Researcher: The target is the exodeoxyribonuclease 7 small subunit from Chloroflexota: MVKKKPKIEMSFEEAVEQLKTTTEELEQGKLSLDRAMELYENGMELATYCFELLNKAEIKIQEINVNHQIDLDKEE

The starting antibody Fv, with heavy (HC) and light (LC) chains each numbered sequentially, is: VH: EVQLVESGGGLVQPGGSLRLSCAASGFTISLYGIHWVRQAPGKGLEWVASINVRKDKTYYADSVKGRFTISADTSKNTAYLQMNSLRAEDTAVYYCARGYNFNTPVGYFGYWGQGTLVTVSS VL: DIQMTQSPSSLSASVGDRVTITCRASQSIDNYFAWYQQKPGKAPKLLIYSASRLQSGVPSRFSGSRSGTDFTLTISSLQPEDFATYYCQQSSLTSATFGEGTKVEIK

Predicted starting complex, target first:
Amino acid sequence: MVKKKPKIEMSFEEAVEQLKTTTEELEQGKLSLDRAMELYENGMELATYCFELLNKAEIKIQEINVNHQIDLDKEE
Amino acid sequence: EVQLVESGGGLVQPGGSLRLSCAASGFTISLYGIHWVRQAPGKGLEWVASINVRKDKTYYADSVKGRFTISADTSKNTAYLQMNSLRAEDTAVYYCARGYNFNTPVGYFGYWGQGTLVTVSS
Amino acid sequence: DIQMTQSPSSLSASVGDRVTITCRASQSIDNYFAWYQQKPGKAPKLLIYSASRLQSGVPSRFSGSRSGTDFTLTISSLQPEDFATYYCQQSSLTSATFGEGTKVEIK
């Protein structure tokens, strides 16, 4: 593969909004096959990105919980 | 916050050239279409050109095809409109706009800059 | 080529009036259609996309509808800030065309 698509960088809220509008377009009238495939690919990329952000947030929450427990242990 | 700032407008003679810049902030220009829409004084809106970096595609209105070239420099988050062989009817305020939808060809124009005036006059 | 015929070219209305603006496409188009508001000296602002979907932050008094090739923008109760010029726009996904505009003026 000679070229890579640019990486998605946007807020979670923006990505969800773009996923919603992508879905809205897929639901409208008859689409050409090419357009439907483009929208499907766009939606998959956005959804994957949303899951990546949620996973990072979960990991960060776990780190916060560990650090809080470490601080409590030091006081004892 | 999404912002687009056009620059490079001015006075130019017929047959001349001018390059417009559209500096984007608050989003990455490779994720959305970037569009140029112009408005002649006292007149309506006219779509001019569009670029979609992710699709590696450019689109032009028939009125400018062969004379105008849209491009982007993703490292500067900036789009450009190179205007050659300018005519009096190219006189307008040129707006830069971001596409409303992620990775969409020429669709809806969701966010707009303030515009830059191009005057083609002898 | 798709042409957009927008009517009326101008109208006068009072605060509180119901205002209707129409665009007609020269050929059948799906819901690839938008409405924009433009105030003097300002850039246009997207109001309605996909014929009937309200852009975020746009007041609910704005609505859009489609009947065949006829598209309608309705302002249910005109407010002082709604005096502006309105443009319709269609997209073929490889090009875009705007209507000629409708100037909404205070009566």
């Amino acid at each position: 593969m000679v070229k890579k698509k640019p990486k998605i960088e946007m807020s979670f809220e923006e990505a969800v909004e773009q996923l919603k509008t992508t879905t809205e377009e897929l639901e409208q009238g008859k689409l050409s096959l090419d357009r439907a495939m483009e929208l499907y690919e766009n939606g998959m990329e956005l959804a994957t990105y949303c899951f990546e952000l949620l996973n990072k947030a979960e990991i960060k929450i776990q780190e916060i919980n560990v650090n809080h427990q470490i601080d409590l242990d030091k006081e004892e | 916050e999404v912002q687009l700032v056009e620059s490079g407008g001015g006075l130019v003679q017929p047959g001349g050239s001018l390059r417009l810049s559209c500096a984007a902030s608050g989003f990455t220009i490779s994720l959305y279409g970037i569009h140029w829409v112009r408005q002649a004084p006292g007149k309506g809106l006219e779509w001019v050109a569009s670029i979609n970096v992710r699709k590696d595609k450019t689109y032009y209105a028939d009125s400018v095809k062969g004379r105008f070239t849209i491009s982007a420099d993703t490292s500067k988050n900036t789009a450009y409109l190179q205007m050659n062989s300018l005519r009096a009817e190219d006189t307008a305020v040129y707006y830069c706009a971001r596409g409303y939808n992620f990775n969409t060809p020429v669709g809806y124009f969701g966010y707009w800059g303030q515009g830059t005036l191009v005057t083609v006059s002898s | 080529d798709i042409q957009m015929t927008q009517s009326p070219s101008s109208l006068s209305a009072s605060v509180g009036d119901r205002v209707t603006i129409t665009c007609r496409a020269s050929q059948s188009i799906d819901n690839y259609f938008a409405w924009y508001q433009q105030k003097p000296g300002k850039a246009p602002k997207l109001l309605i996309y996909s014929a009937s979907r309200l852009q975020s932050g746009v007041p609910s008094r704005f609505s859009g509808s489609r009947s065949g090739t006829d598209f309608t923008l309705t302002i249910s109760s005109l407010q002082p800030e709604d005096f502006a010029t309105y443009y319709c726009q269609q997209s073929s996904l490889t090009s875009a065309t705007f209507g000629e505009g409708t100037k909404v003026e205070i009566k």

Modeller: All structures and outcomes here are predictions, with no measurements behind them.

Researcher: LC Y32, in CDR-L1, packs against and hydrogen-bonds to target E25, while LC A51 has no steady contact. Is LC Y32W with LC A51V worth synthesizing for tighter binding?

Modeller: Likely yes: it is predicted to improve, and becomes the working design. The tryptophan spans target E25, R35 and L39, while the valine grazes Q28. The larger ring plausibly covers more greasy surface, though neither substitution is tested alone.

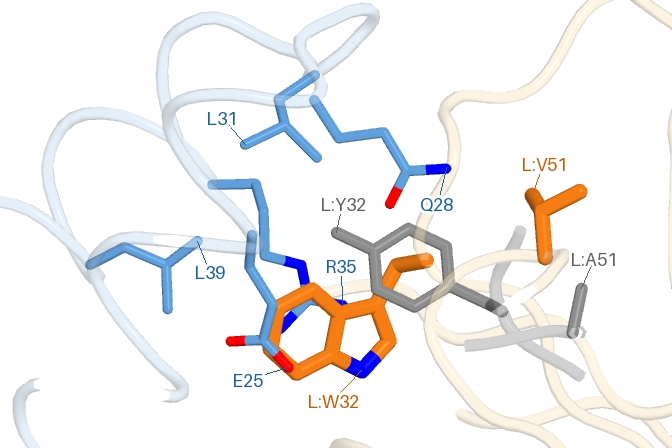
LC Y32W and A51V near target E25, Q28, R35 and L39, with old side chains gray, new ones orange and target residues blue. Dashes in these pictures mark polar contacts in a single prediction; the discussion ignores those that don't recur across predictions.

Researcher: In CDR-H3, HC F102 packs against target I8, M10, Q18, N42 and L46; HC T104 and Y108 are peripheral. Would HC F102Y, T104V and Y108H strengthen binding?

Modeller: Yes, in the prediction, and all three carry forward. The tyrosine keeps that packing except at I8 and hydrogen-bonds to target E45. Its hydroxyl seems suited to an acidic rim beside a hydrophobic patch. The other two remain marginal contacts but may contribute.

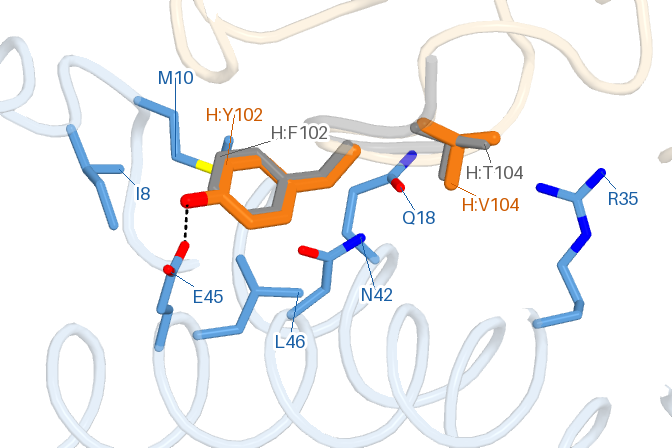
HC F102Y and T104V with target M10, Q18, N42, E45 and L46.

Researcher: In CDR-H2, HC R54 contacts target K5 and P6 and salt-bridges to E45; HC D56 has no steady partner. Are HC R54K and D56S, plus Y102R at that patch, neutral?

Modeller: No, they are predicted to be strongly detrimental, with no reliable docking. Arginine probably replaces the ring's packing poorly, and lysine may not reproduce HC R54's bonds.

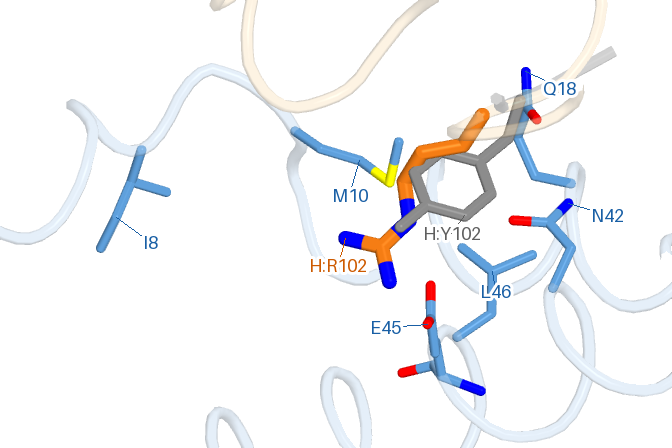
HC Y102R with target I8, M10, Q18, N42, E45 and L46.

Researcher: HC Y32, in CDR-H1, packs against target M10 and Q18 and hydrogen-bonds to E14. HC V104 and P105 only brush the target around E38. Where does HC Y32T, V104L and P105H rank?

Modeller: Far below the working design, with no dependable predicted complex. Threonine likely lacks the tyrosine's reach, and losing proline could loosen CDR-H3.

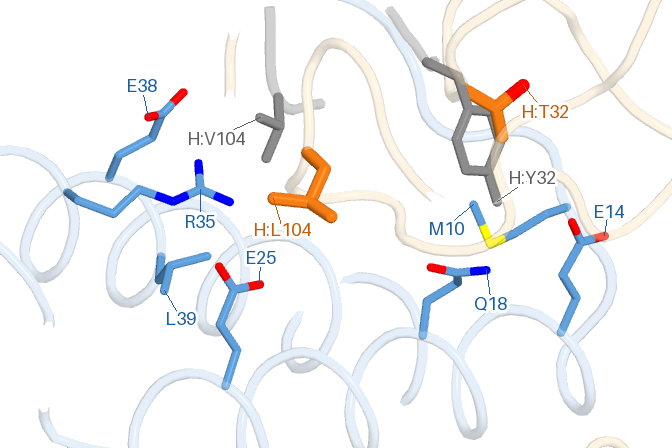
HC Y32T and V104L with target M10, E14, Q18, E38 and L39.

Researcher: HC N101 hydrogen-bonds to target E25, and LC N31 to the backbone at G29 and K30. Verdict on HC N101H with LC N31D?

Modeller: Detrimental, as modelled. Histidine keeps the E25 bond and packs against T21 and E25, but aspartate loses the G29 bond. Unlike asparagine, its side chain cannot donate to a backbone carbonyl, which may explain the decline.

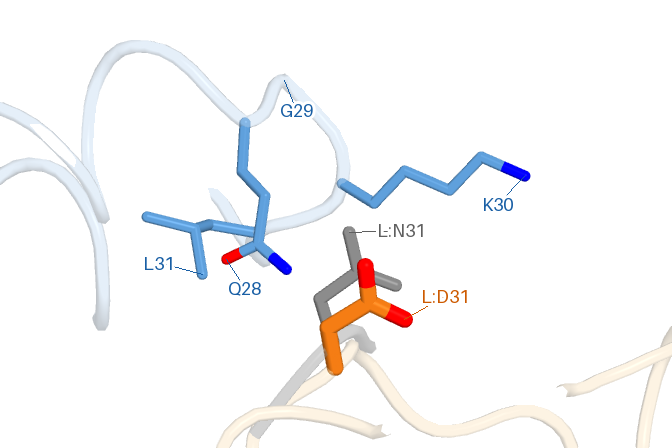
LC N31D beside target Q28, G29, K30 and L31.

Researcher: HC L31 lies along target I8, E9 and M10, and LC S50, in CDR-L2, hydrogen-bonds to E25 and Q28. With HC L31F, HC R54L and LC S50A, is the binder stronger or weaker?

Modeller: Much weaker by prediction, and its placement is uncertain. Leucine cannot salt-bridge to target E45, alanine lacks serine's hydroxyl, and phenylalanine may crowd the target's loop. Any could be responsible.

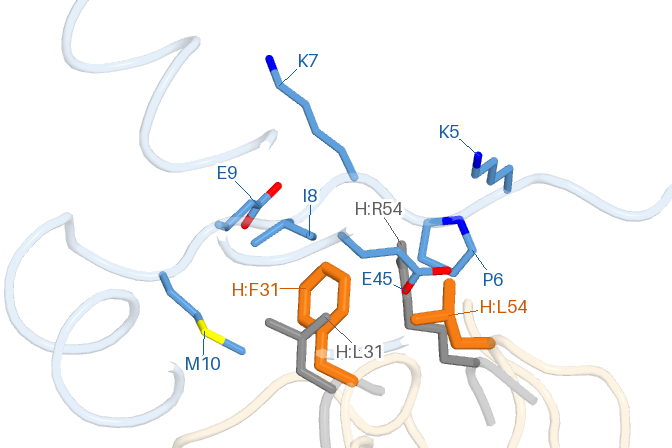
HC L31F and R54L near target K5, P6, I8, M10 and E45.

Researcher: HC Y100 packs against target T21, with a backbone bond to Q18; LC S92's backbone bonds to R35. Is HC Y32H, HC Y100F and LC S92D worth making?

Modeller: No, it probably binds worse. Phenylalanine preserves HC Y100's contacts, but histidine loses target E14 and only skims M10 and Q18, while aspartate loses the R35 bond. Those losses are the likelier causes.

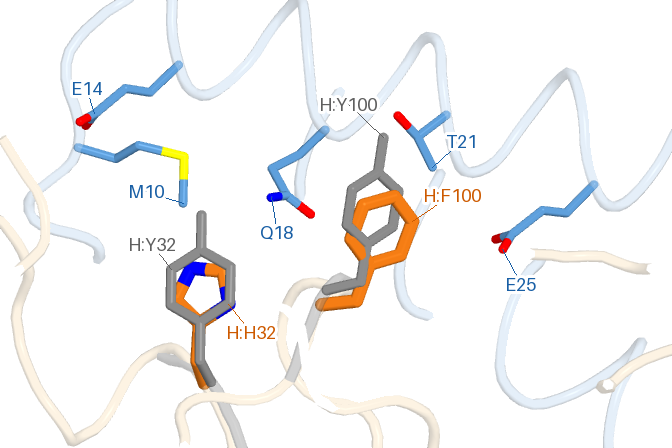
HC Y100F and Y32H with target M10, E14, Q18 and T21.

Researcher: Framework residue LC Y49 rests against target E25. Would LC Y49W tighten binding, alongside HC Y32N and Y102F at the tyrosines bonded to target E14 and E45?

Modeller: No, predicted binding weakens sharply. Tryptophan shifts to target T21, asparagine merely grazes Q18, and phenylalanine regains I8 but gives up E45. Losing both tyrosine-to-glutamate bonds plausibly hurts.

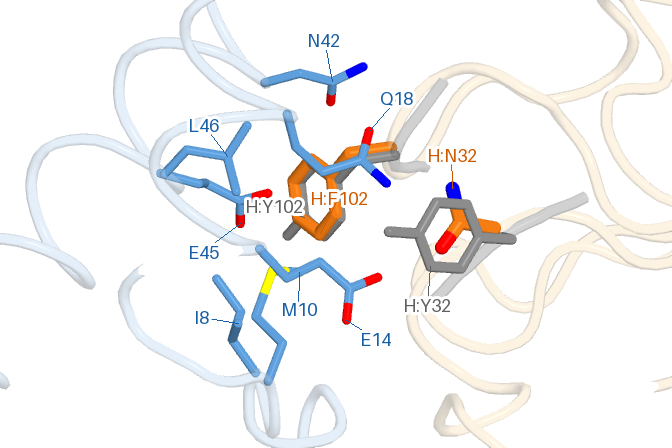
HC Y102F and Y32N with target I8, M10, E14, Q18 and E45.

Researcher: HC T28, in CDR-H1, hydrogen-bonds to target E9's backbone; HC T58 and F109 have no lasting target contact. Are HC T28S, T58I and F109L neutral?

Modeller: No, they are predicted to be beneficial, and join the working design. None of the new residues holds a steady contact, and the E9 bond disappears. HC S30 gains packing with target P6, and HC R54 with P6 and I8. The loops may settle differently, but the contacts give no clear explanation.

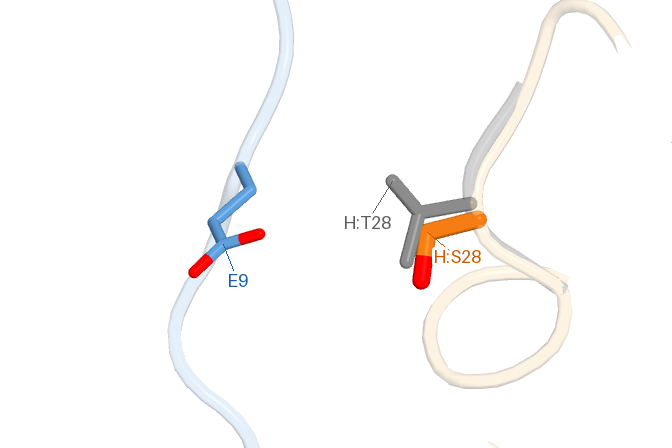
HC T28S beside target E9.

Researcher: HC P105 brushes target E38, and LC S50 still bonds to E25 and Q28. How does HC P105I with LC S50Y rank?

Modeller: Below the working design in the prediction. Isoleucine's backbone bonds to target E38, while tyrosine packs against E25, Q28 and L31 and bonds to the E25 and G29 backbones. However, LC N31 loses its G29 bond, so the ring may displace a useful neighbor.

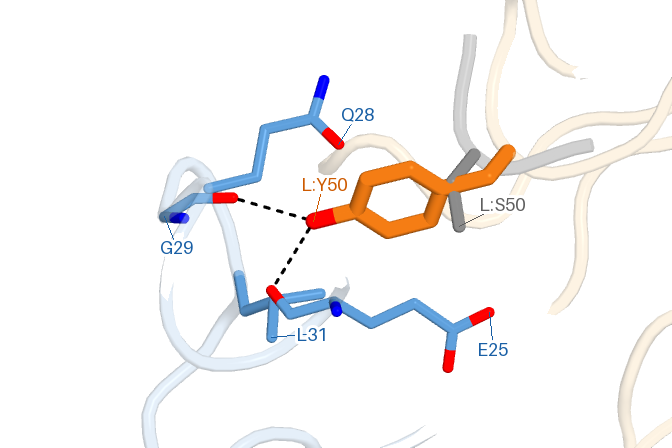
LC S50Y with target E25, Q28, G29 and L31.

Researcher: LC D30, in CDR-L1, touches target L31 and bonds to S32's backbone; HC V53 grazes P6. Verdict on LC D30Y with HC V53Y and Y32E?

Modeller: Strongly detrimental, with no credible binding mode predicted. Glutamate would put a negative charge where HC Y32 bonded to target E14, and the new rings may not fit.

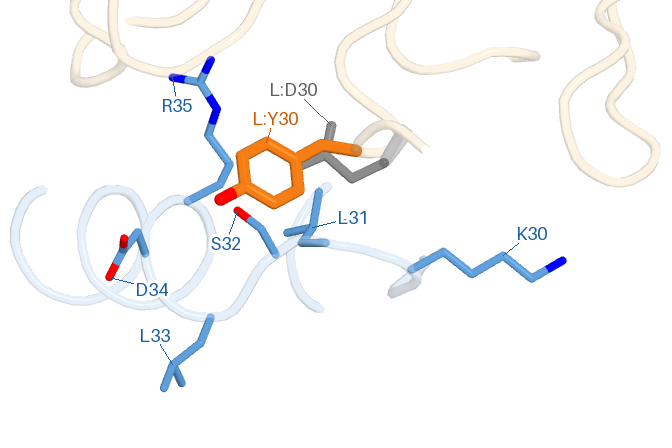
LC D30Y laid onto the earlier design's pose, near target K30, L31, S32 and D34.

Researcher: In CDR-L2, LC S52 hydrogen-bonds to target Q28 and LC R53 salt-bridges to E24. Do LC S50Y, S52V and R53Y make a stronger or weaker binder?

Modeller: Weaker, as computed. LC Y50 makes the same contacts as before, and LC N31 again loses target G29. Valine drops the Q28 bond, and LC Y53 packs against E24 without a salt bridge. This polar edge apparently prefers hydrogen bonds and charge pairing to bulk.

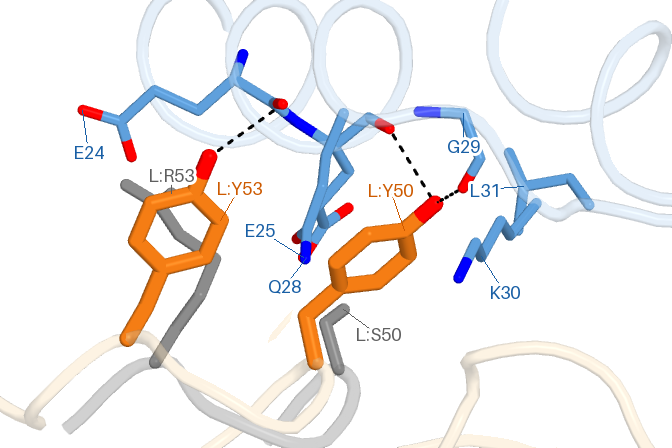
LC S50Y and R53Y with target E24, E25, Q28 and G29.

Researcher: Is HC V53A with LC S50D worth synthesizing, given the valine's light touch on target P6 and the serine's bond to E25?

Modeller: No, it probably binds far worse; the model cannot place it reliably. Aspartate would face target E25, so repulsion is a reasonable suspect, though the alanine may also matter.

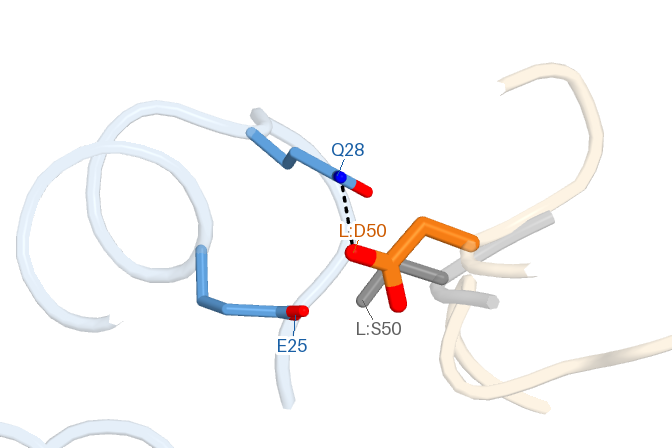
LC S50D with target E25 and Q28.

Researcher: HC N103 bonds to target N42 through side chain and backbone, and LC W32 covers R35 and L39. Would HC N103R, HC Y32S and LC W32F strengthen binding?

Modeller: No, it is expected to weaken greatly, leaving no trustworthy arrangement. Both aromatic contacts shrink, and arginine may be too long to pair with target N42. Their effects cannot be separated.

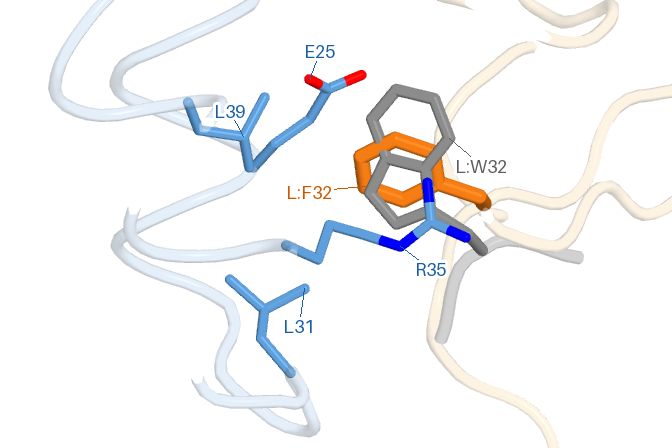
LC W32F with target E25, L31, R35 and L39.

Researcher: HC S30 rests against target P6, and LC L93, in CDR-L3, against D34 and R35. Are HC S30G, LC S50K and LC L93R neutral?

Modeller: No, the predicted loss is large. Glycine hardly reaches target P6, lysine contacts E25 but loses Q28, and arginine keeps only D34. Neither positive residue forms a salt bridge, and CDR-L1 loses bonds to target G29 and S32. Adding charge near acids seems insufficient without the right geometry.

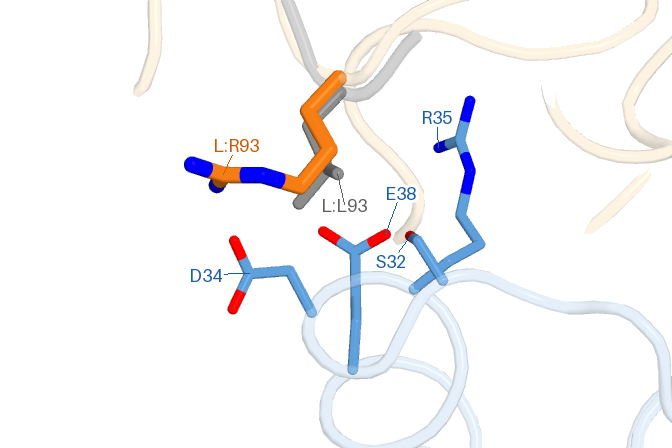
LC L93R with target S32, D34, R35 and E38.

Researcher: HC N101 bonds to target E25, and HC V104 skims R35, E38, L39 and N42. Where does HC N101H with V104L rank?

Modeller: Below the working design, by prediction. Leucine packs against target L39, but histidine touches E25 without a hydrogen bond, and HC Y100 loses T21. Larger residues may shift CDR-H3. The earlier histidine variant kept that bond and also declined, so its loss may not be the whole explanation.

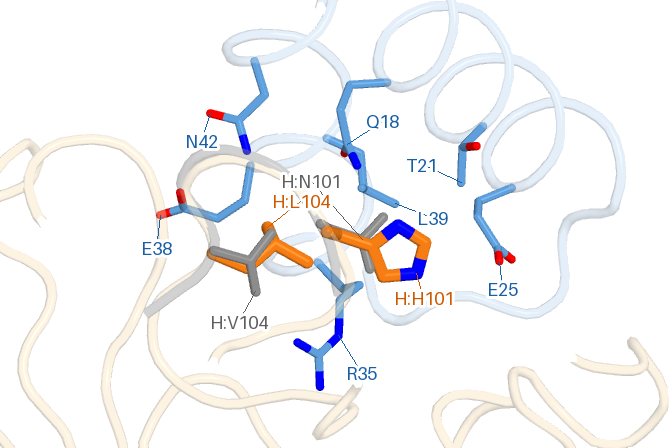
HC N101H and V104L with target T21, E25, L39 and N42.

Researcher: HC D56 grazes target K3, HC P105 grazes E38, and LC L93 packs against D34 and R35. Verdict on HC D56E, HC P105R and LC L93V?

Modeller: Strongly detrimental, with no convincing complex predicted. The light HC contacts explain little. Proline may be shaping CDR-H3, and valine may fall short of leucine's packing.

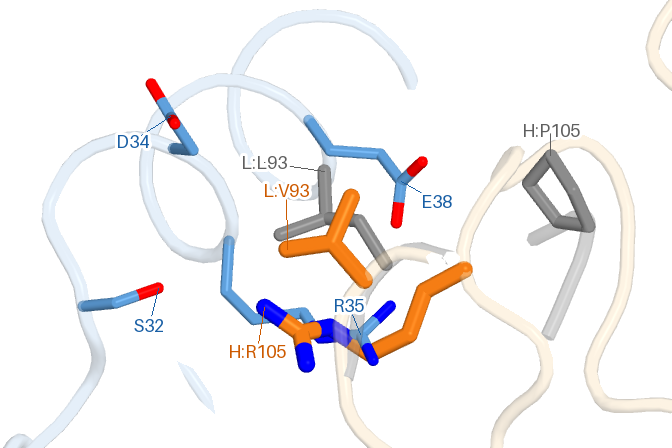
LC L93V and HC P105R laid onto the earlier design's pose, near target D34, R35 and E38.

Researcher: HC L31 spans target I8 to M10, HC Y102 bonds to E45, and LC D30 to S32's backbone. Stronger or weaker with HC L31I, HC Y102F and LC D30S?

Modeller: Much weaker, as predicted. Isoleucine keeps only target I8, phenylalanine again trades E45 for I8, and serine keeps L31 but loses S32. These conservative substitutions each shed a specific contact, and the costs probably add up.

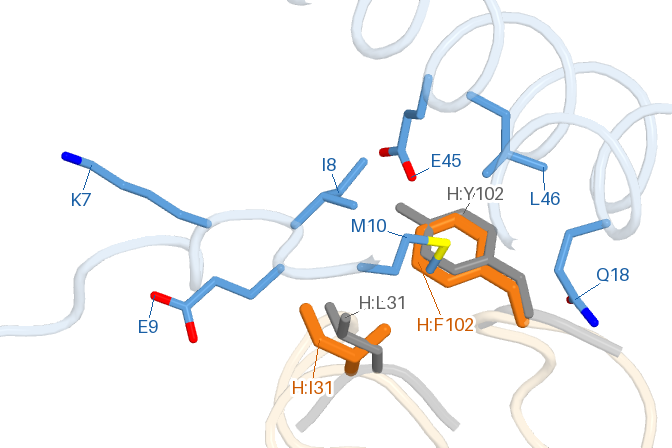
HC Y102F and L31I with target I8, E9, M10, Q18 and E45.

Researcher: Which design is best overall?

Modeller: The working design carrying HC T28S, T58I, F102Y, T104V, Y108H and F109L, with LC Y32W and A51V. It is predicted to bind far better than the start, with a confidently modelled interface: VH: EVQLVESGGGLVQPGGSLRLSCAASGFSISLYGIHWVRQAPGKGLEWVASINVRKDKIYYADSVKGRFTISADTSKNTAYLQMNSLRAEDTAVYYCARGYNYNVPVGHLGYWGQGTLVTVSS VL: DIQMTQSPSSLSASVGDRVTITCRASQSIDNWFAWYQQKPGKAPKLLIYSVSRLQSGVPSRFSGSRSGTDFTLTISSLQPEDFATYYCQQSSLTSATFGEGTKVEIK

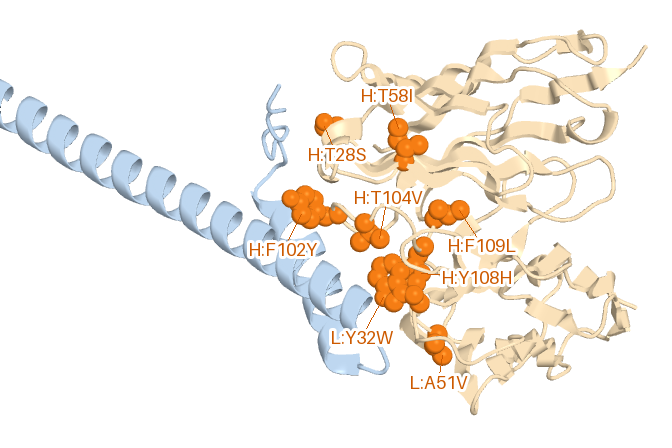
The whole final complex, with the target pale blue, the binder pale orange and side chains differing from the start as orange spheres.

Researcher: What does this target want from a binder?

Modeller: Every variant combines substitutions, so single-position lessons are inferences. The predictions favor tyrosines at HC 32 and 102, packing around target M10 and Q18 while bonding to E14 and E45. They favor tryptophan at LC 32 over target R35 and L39, and leucines at HC 31 and LC 93.

Around those, they favor well-placed polar groups: HC N101 and LC S50 for target E25, HC N103 for N42, and LC D30 and N31 for the G29 to S32 backbone. Arginines at HC 54 and LC 53 pair with target E45 and E24.

They argue against replacing HC Y32, HC P105 or LC S50, dropping HC Y102's hydroxyl, or putting acids opposite the target's glutamates. Extra contacts from a bulkier residue are not predicted to pay when neighboring hydrogen bonds are lost.